Biochemist: The target is the S-layer homology domain-containing protein from Lysinibacillus sphaericus: MASAAGFSDVAGNDHEVAINALADAGIINGYADGSFKPNQTINRGQVVKLLGRYLEAQGQEIPADWNSKQRFNDLPVTAEEELVKYAALAKDAGVFNGSNGNLNASQTMQRQQMAVVLVRAIKE

The starting nanobody, numbered sequentially, is: QVQLQESGGGSVQAGGSLRLSCVASGSIDSIRFTDWYRQAPGKQRELVAGINNFGLTMYGDFVKGRFTISRDNAKNTVYLQMDSLKPEDTAVYYCAAADRGSRSSRDGYWGHGTQVTVSS

The predicted pose of the binder on its target:
């Protein structure tokens, strides 16, 4: 058994520690070529769903009112089911509160910034 | 020991769709993530898509939104929905899974592969 060396493209990155910690915990993963691709983009909706699934795996329950209580101004309860469910869980757990009442699910961030968001949410 | 079985391959005209399935059995609790690879004749295997235990997905650059990876934990199945298929997508598609001791699914468990053929 060998612990993998760090990713080939995150040495010296400001977020290297967060990226490696999340990867070692199995919460995020890199690419088959050994890279993390810290500058690739991901949208906030994908990050919210990942957080919600993590919280659910840790034993937290989807709020019973997920489909009747709107939690973000730009996310009606009739939107994509998984997004509505996991946004509700993440919001009620206090780990993803949005910006000015909005989720901004299509807003993009870099994968390195995703790691920061995830570490902050998990450590709280 | 983990066994992976692919299905859903076949022949389709350009612009068509196929859905591949990868069913895992055996000691599946050790799996950290599952990837789809493809290999055309004379080419190296290349990553098509991957998905981890929390639903984080990754795609090869050539996919450009045409394929979607998903999973059904109740069935221990990972799916690859392939839309807008092109002749260049013709290859054998392999499912591969990485366990906790593996850096890459390339060194993990592999299925037998399923042929996808896209004619112009």
């Amino acid at each position: 058994m060998a612990s993998a060396a760090g990713f080939s493209d995150v040495a010296g990155n400001d977020h290297e520690v967060a990226i490696n910690a999340l990867a070692d915990a199995g919460i995020i993963n890199g690419y088959a070529d050994g890279s993390f691709k810290p500058n690739q983009t991901i949208n906030r909706g994908q990050v919210v769903k990942l957080l919600g699934r993590y919280l659910e795996a840790q034993g937290q329950e989807i709020p019973a009112d997920w489909n009747s209580k709107q939690r973000f101004n730009d996310l009606p309860v009739t939107a994509e089911e998984e997004l509505v469910k996991y946004a509700a869980l993440a919001k009620d757990a206090g780990v993803f509160n949005g910006s000015n009442g909005n989720l901004n699910a299509s807003q993009t961030m870099q994968r390195q910034q995703m790691a920061v968001v995830l570490v902050r949410a998990i450590k709280e | 020991q983990v066994q992976l079985q692919e299905s859903g391959g076949g022949s389709v005209q350009a612009g068509g769709s196929l859905r591949l399935s990868c069913v895992a059995s055996g000691s599946i609790d050790s799996i950290r993530f599952t990837d789809w690879y493809r290999q055309a004749p004379g080419k190296q295997r290349e990553l098509v898509a991957g998905i981890n235990n929390f639903g984080l997905t990754m795609y090869g650059d050539f996919v450009k939104g045409r394929f979607t990876i998903s999973r059904d934990n109740a069935k221990n199945t990972v799916y690859l929905q392939m839309d807008s298929l092109k002749p260049e997508d013709t290859a054998v598609y392999y499912c591969a899974a990485a366990d906790r001791g593996s850096r890459s699914s390339r060194d993990g468990y592999w299925g037998h592969g399923t042929q996808v053929t896209v004619s112009s």

Structural biologist: Every structure, gain, loss and tie here is estimated by computation, not measured.

Biochemist: What about swapping the nanobody's Arg32 to His in CDR1 and Met58 to Ser in CDR2?

Structural biologist: Neither old residue has known contacts, since the starting design has no reliable placement. The mutant is superior by the score and becomes the parent. His32 rests on target Gly26, and Ser58 on target Tyr31. Shorter side chains may let that target loop come closer.

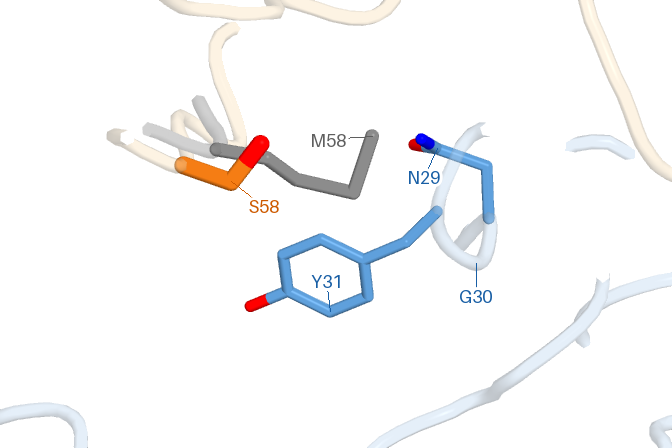
Met58 to Ser near target Asn29, Gly30 and Tyr31, with the old side chain gray, the new one orange and the target blue. These views use one predicted model apiece and draw its polar contacts as dashes; some don't hold up in repeat predictions, and the text doesn't count them.

Biochemist: And Phe33 to Thr, with Ser104 to Trp in CDR3?

Structural biologist: Phe33 lies against target Asn29, and Ser104 hydrogen-bonds to the backbone of target Ala32. The pair is predicted to weaken binding, so the parent stays. The placement becomes uncertain, perhaps through losing either contact.

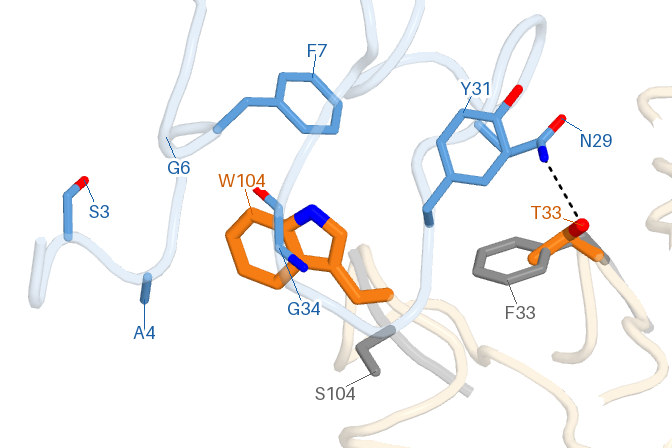
Ser104 to Trp and Phe33 to Thr, with target Asn29, Tyr31 and Gly34.

Biochemist: How about Phe33 to Gln, Phe54 to Tyr and Ala98 to Val?

Structural biologist: Phe33 touches target Asn29, while Ala98 has no steady partner. Phe54, in CDR2, nestles against target Ile27, Leu50, Arg53 and Tyr54, its backbone hydrogen-bonding to Arg53. This mutant is far superior by the score and takes over as parent.

Gln33 and the nanobody's Tyr54 keep those contacts, and Val98 reaches target Ala32. The pose shifts: nanobody Leu56 leaves target Ile28, Asp35 meets target Tyr31, and both Asp35 and Tyr37 hydrogen-bond to target Ala32's backbone. A closer grip on that loop may explain the gain, though no single swap can be credited.

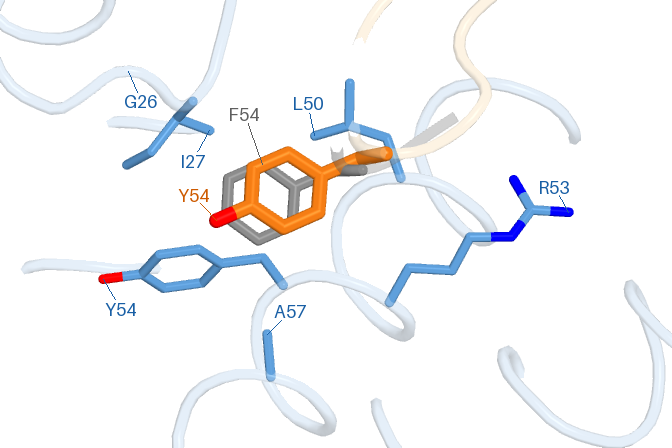
Phe54 to Tyr among target Ile27, Leu50, Arg53 and Tyr54.

Biochemist: What do Tyr54 to Pro and Ser104 to Ala do?

Structural biologist: The nanobody's Tyr54 covers that largely hydrophobic patch, whereas Ser104 only grazes target Ala32 and Gly34. The swaps are predicted to be severely damaging and are dropped. No credible complex emerges. Proline removes the aromatic ring and constrains the backbone, making it the likelier cause.

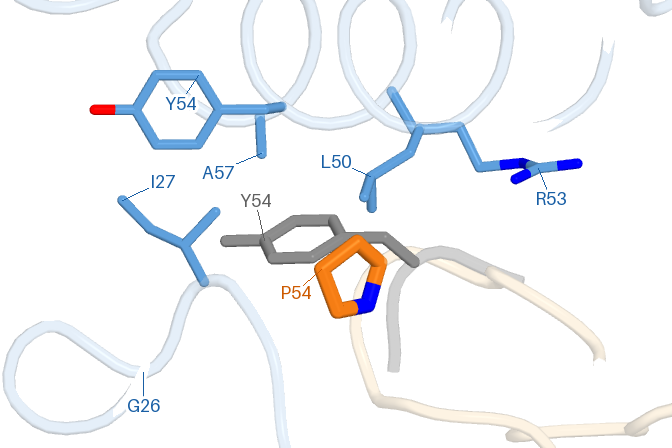
Tyr54 to Pro beside target Ile27, Leu50, Arg53 and Tyr54.

Biochemist: Take Asn52 to Leu and Ala96 to Asp.

Structural biologist: Asn52 hydrogen-bonds to the backbone of target Ile27, and Ala96 just brushes target Ala32. Predicted binding weakens sharply, and the parent stands. The pose is no longer dependable. Leucine's side chain cannot hydrogen-bond, and aspartate may bring a charge into a poorly hydrated spot.

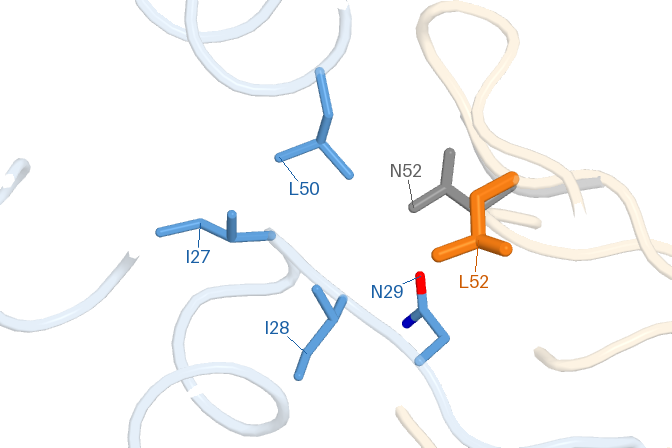
Asn52 to Leu, laid onto the parent's pose, near target Ile27, Ile28 and Asn29.

Biochemist: What about Asp29 to Ser, Gln33 to Gly and Ser104 to Arg?

Structural biologist: The nanobody's Asp29 has no regular partner, Gln33 leans on target Asn29, and Ser104 skims target Ala32 and Gly34. The mutant is far inferior by the score and is discarded. It finds no convincing position. Glycine gives up the packing on Asn29 and may loosen CDR1, though the other swaps could contribute.

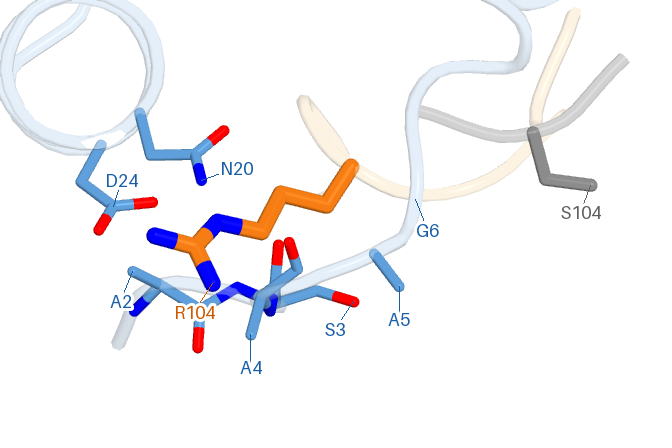
Ser104 to Arg, laid onto the parent's pose, near target Ala5, Gly6 and Asp24.

Biochemist: And Gly55 to Tyr with Ser105 to Gln?

Structural biologist: Gly55 hardly reaches target Arg53, and Ser105 sits against target Asp33. Both together are predicted to be tolerated, with no real change, so the parent remains. Tyr55 now lies on Arg53, and Gln105 keeps the Asp33 contact. An added contact need not bring a net gain.

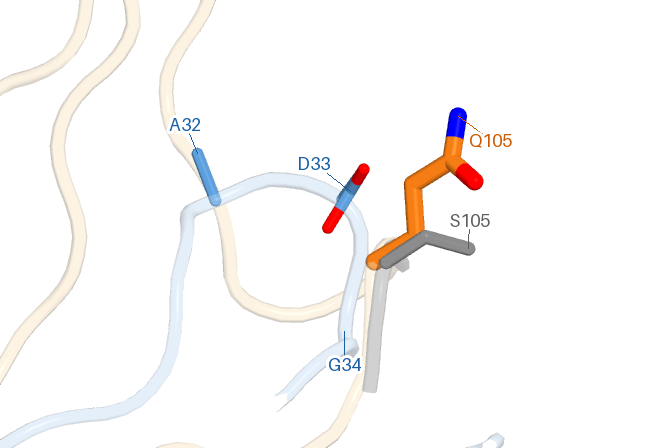
Ser105 to Gln beside target Ala32, Asp33 and Gly34.

Biochemist: How do Tyr54 to Ile and Ser58 to Asn fare?

Structural biologist: The nanobody's Tyr54 occupies the patch around target Leu50, and Ser58 hydrogen-bonds to target Tyr31. A large weakening of binding is predicted, and neither swap is kept. The complex is left undefined. Isoleucine is hydrophobic but may not replace a flat ring, and asparagine may be too large beside Tyr31.

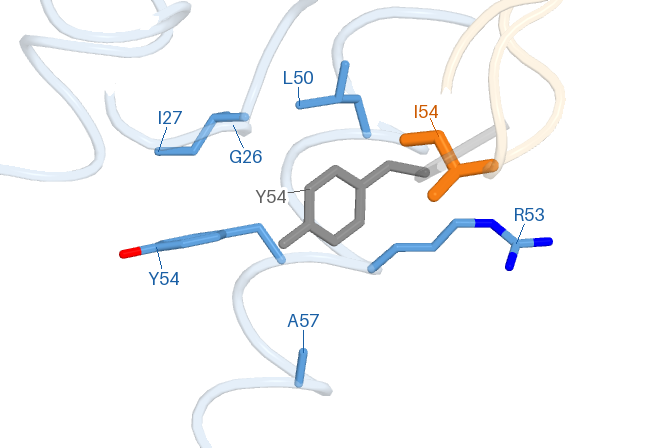
Tyr54 to Ile among target Ile27, Leu50, Arg53 and Tyr54.

Biochemist: Consider Asn52 to Ala, Tyr54 to Trp and Leu56 to Lys, all in CDR2.

Structural biologist: Asn52 bonds to target Ile27's backbone, the nanobody's Tyr54 covers the Leu50 patch, and Leu56 packs against target Gln46 and Met114. By the score this is far inferior, so it is set aside. There is no trustworthy pose. Tryptophan may be too bulky, lysine puts charge on a greasy contact, and alanine loses the hydrogen bond; any could be responsible.

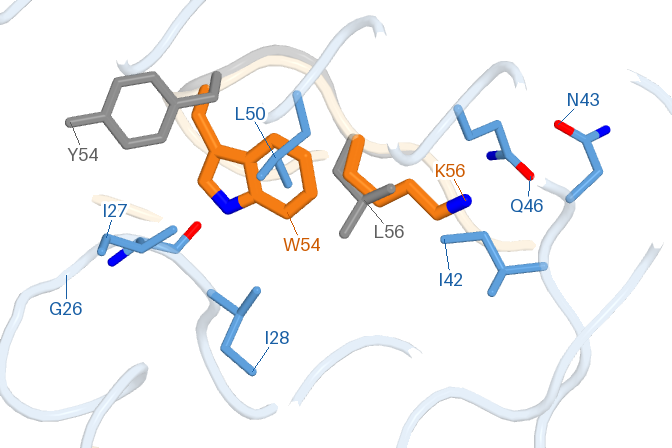
Tyr54 to Trp and Leu56 to Lys, laid onto the parent's pose, near target Ile27, Gln46 and Leu50.

Biochemist: What about Gly55 to Tyr with Gly108 to Ser?

Structural biologist: The glycines make only glancing contact, Gly55 with target Arg53 and Gly108 with target Ala32. The pair is predicted to be advantageous, giving a new parent. Tyr55 rests on Arg53, while Ser108 packs against Ala32 and hydrogen-bonds to its backbone. Since Tyr55 brings no gain alongside Gln105, Ser108 is the likelier contributor, though it is never tested alone.

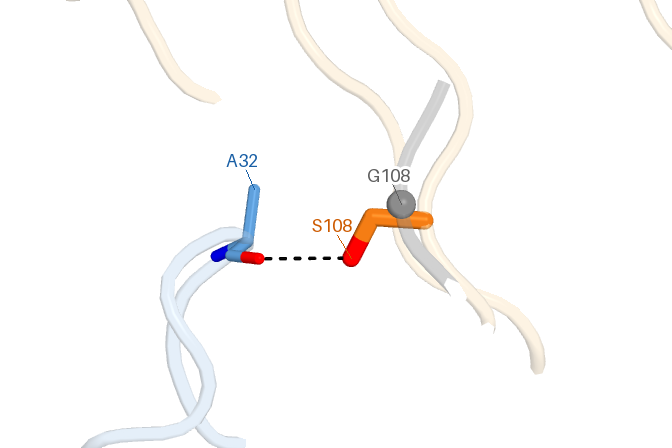
Gly108 to Ser next to target Ala32.

Biochemist: And Thr57 to Asn, Ser105 to Asp and Ser108 to Tyr?

Structural biologist: Thr57's backbone bonds to target Gln46, Ser105 touches target Asp33, and Ser108 holds target Ala32. These swaps are predicted to weaken binding greatly and are not retained. No clear binding mode remains. Asp105 could repel Asp33, unlike uncharged serine or glutamine, and Tyr108 may crowd Ala32.

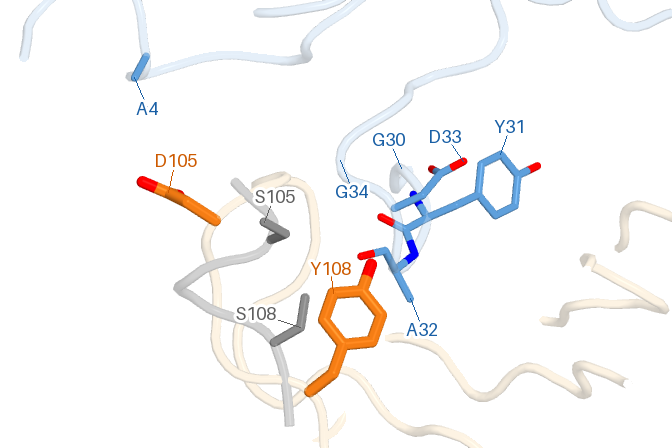
Ser108 to Tyr and Ser105 to Asp near target Tyr31, Ala32 and Asp33.

Biochemist: What happens with Gln33 to Asp and Tyr54 to Ser?

Structural biologist: Gln33 contacts target Asn29, and the nanobody's Tyr54 spans target Ile27, Leu50, Arg53 and Tyr54. The prediction is heavily damaging, leaving the parent in place. The docking becomes unreliable. Serine probably leaves the patch uncovered, and aspartate offers less packing surface than glutamine or phenylalanine.

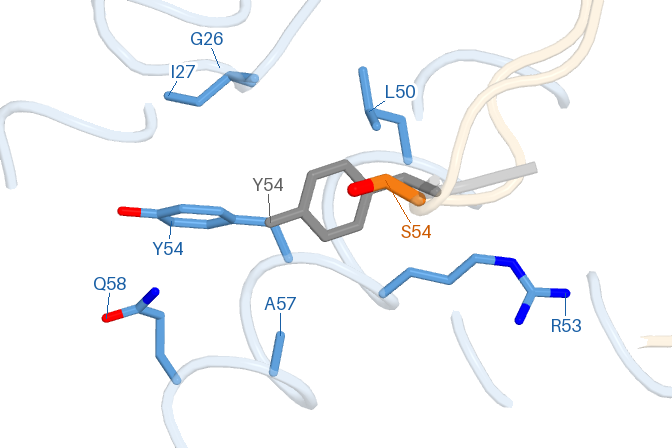
Tyr54 to Ser facing target Ile27, Leu50, Arg53 and Tyr54.

Biochemist: How about Tyr54 to Glu and Tyr55 to Arg?

Structural biologist: Both nanobody tyrosines touch target Arg53, and the first also covers the hydrophobic patch. The mutant is far inferior by the score and is rejected. Glu54 packs only on Arg53, with a backbone hydrogen bond to it, while Arg55 brings a like charge close. Thr57 gains a bond to target Gln46, but nanobody Arg100 loses its bond to target Ala25, and Arg103 leaves target Asn20. Lost packing and repulsion probably both hurt.

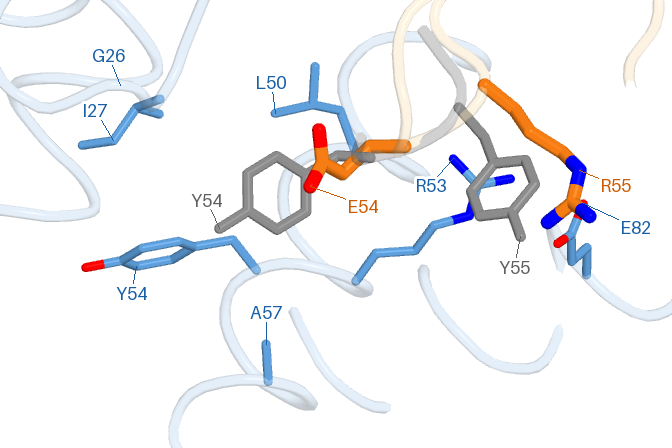
Tyr54 to Glu and Tyr55 to Arg around target Leu50, Arg53 and Tyr54.

Biochemist: In CDR3, what about Arg100 to Ser, Ser104 to His and Arg106 to Lys?

Structural biologist: Arg100 lies over target Ala25 and Gly26, bonding to Ala25's backbone. Ser104 grazes target Gly34, and Arg106 has no lasting contact. The trio is predicted to be tolerated, scoring about level, so the parent is unchanged. Ser100 and Lys106 touch nothing consistently, His104 meets target Ala5, and Arg103 loses its bond to target Asn20. Arg100 seems dispensable, unless His104 compensates.

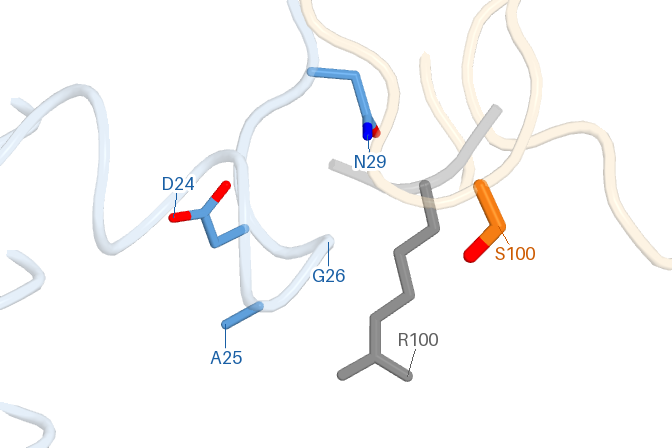
Arg100 to Ser near target Asp24, Ala25 and Gly26.

Biochemist: And Tyr54 to Arg with Arg103 to Gly?

Structural biologist: The nanobody's Tyr54 covers its usual patch. Arg103 packs against target Gly6, Phe7 and Asn20, bonds to Asn20's backbone and forms a salt bridge with target Asp24. Binding is predicted to weaken greatly, so the parent stays.

Gly103 has no steady contact. Arg54 bonds to target Gly26 and Arg53 but packs only on Leu50. As the pose shifts, Ser58 loses its packing on target Tyr31, Arg100 moves to target Ala23 and Asp24, and Arg106 reaches target Phe7. These new contacts apparently cannot replace the ring and the salt bridge.

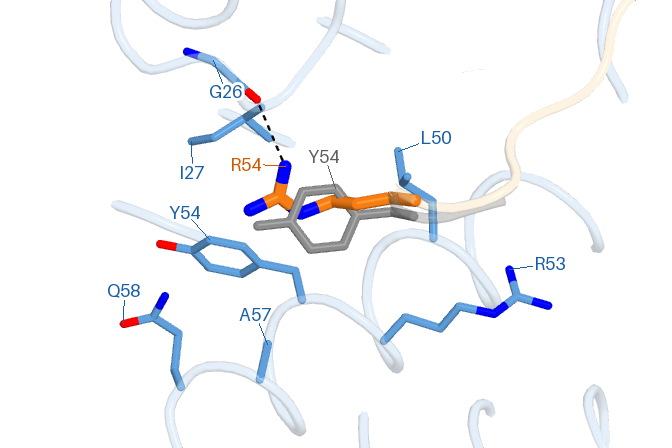
Tyr54 to Arg beside target Gly26, Leu50 and Arg53.

Biochemist: What do Asn52 to Ser and Gly101 to Leu give?

Structural biologist: Asn52 bonds to target Ile27's backbone, and Gly101 lightly touches target Ala23, Asp24 and Asn29. Predicted binding is essentially unchanged, and the swaps are not carried forward. Ser52 only brushes Asn29, while Leu101 packs on Asp24. Nanobody His32 and Asn53 gain bonds to Asn29, and Arg103 stops packing on target Asn20. So the Ile27 bond seems replaceable, and its loss alone may not explain the leucine and alanine mutants.

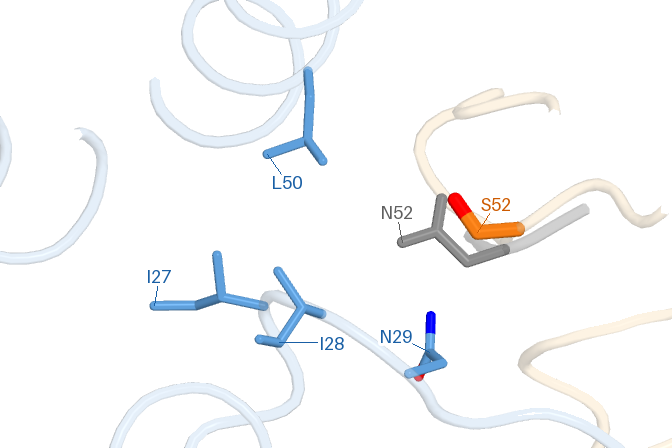
Asn52 to Ser near target Ile27, Ile28 and Asn29.

Biochemist: How about Asn53 to Ile and Asp99 to Pro?

Structural biologist: Asn53 has no stable partner, and Asp99 scarcely touches target Asn29. This mutant is predicted to strengthen binding and becomes the parent. Neither new residue contacts the target steadily, and Arg103 loses its bond to target Asn20, so the contacts do not explain the gain. Proline might stiffen CDR3 helpfully.

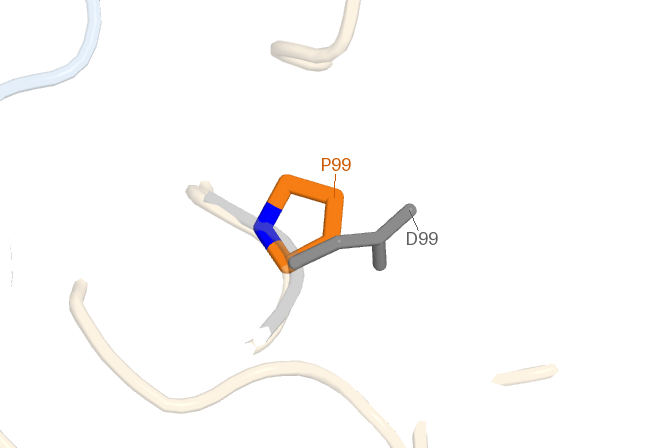
Asp99 to Pro, with no target residue close enough to draw.

Biochemist: And Asp35 to Leu, Tyr54 to His and Ser58 to Glu?

Structural biologist: Asp35 packs on target Tyr31 and bonds to target Ala32's backbone. The nanobody's Tyr54 covers the Leu50 patch, and Ser58 both touches and bonds to Tyr31. The set is predicted to be very damaging and is dropped. No pose can be trusted. Two polar anchors on the loop are altered at once, and histidine may be too small and polar for the patch.

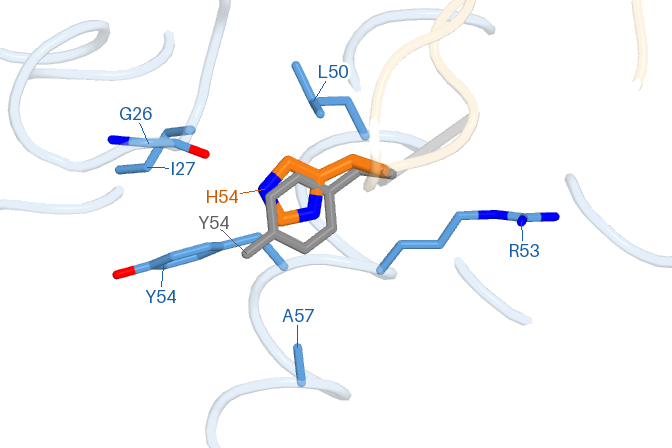
Tyr54 to His, laid onto the parent's pose, among target Ile27, Leu50, Arg53 and Tyr54.

Biochemist: Which design is best overall?

Structural biologist: The parent carrying His32, Gln33, Ile53, Tyr54, Tyr55, Ser58, Val98, Pro99 and Ser108. It is far superior to the start by the score, with a confidently predicted interface: QVQLQESGGGSVQAGGSLRLSCVASGSIDSIHQTDWYRQAPGKQRELVAGINIYYLTSYGDFVKGRFTISRDNAKNTVYLQMDSLKPEDTAVYYCAAVPRGSRSSRDSYWGHGTQVTVSS

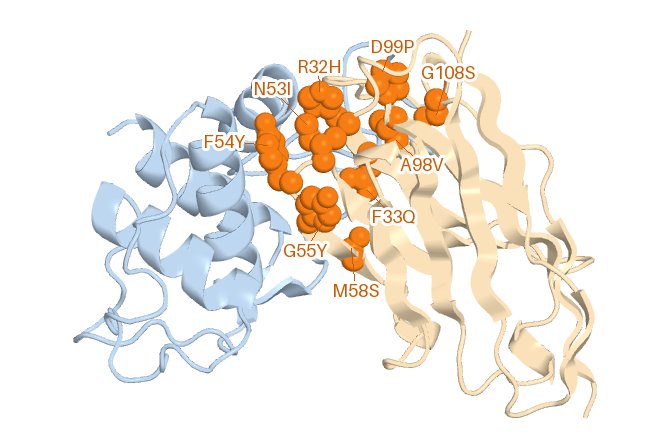
The final complex, with the target pale blue, the nanobody pale orange and side chains that differ from the start as orange spheres.

Biochemist: So what does this target want from a binder?

Structural biologist: The predictions favor tyrosine or phenylalanine at nanobody position 54, against target Ile27 and the helical residues Leu50, Arg53 and Tyr54. Nearby, Tyr55 lies on Arg53, hydrophobic Leu56 covers target Gln46, Leu50 and Met114, and Thr57's backbone bonds to Gln46.

Along the target's loop from Asn29 to Asp33, they favor hydrogen-bonding partners: Asn52 for Asn29, a small Ser58 for Tyr31, and Asp35, Ser108 and framework Tyr37 for the backbone around Ala32. Nanobody Gln33, Val98 and framework Leu47 and Trp110 add packing. In CDR3, positively charged Arg103 pairs with target Asp24, while Arg100 looks more negotiable.

They disfavor the other residues tried at 54, charge at 56, larger side chains at 58 or 108, and like charges beside target Arg53 or Asp33. Every mutant combines swaps, so each of these preferences is an inference.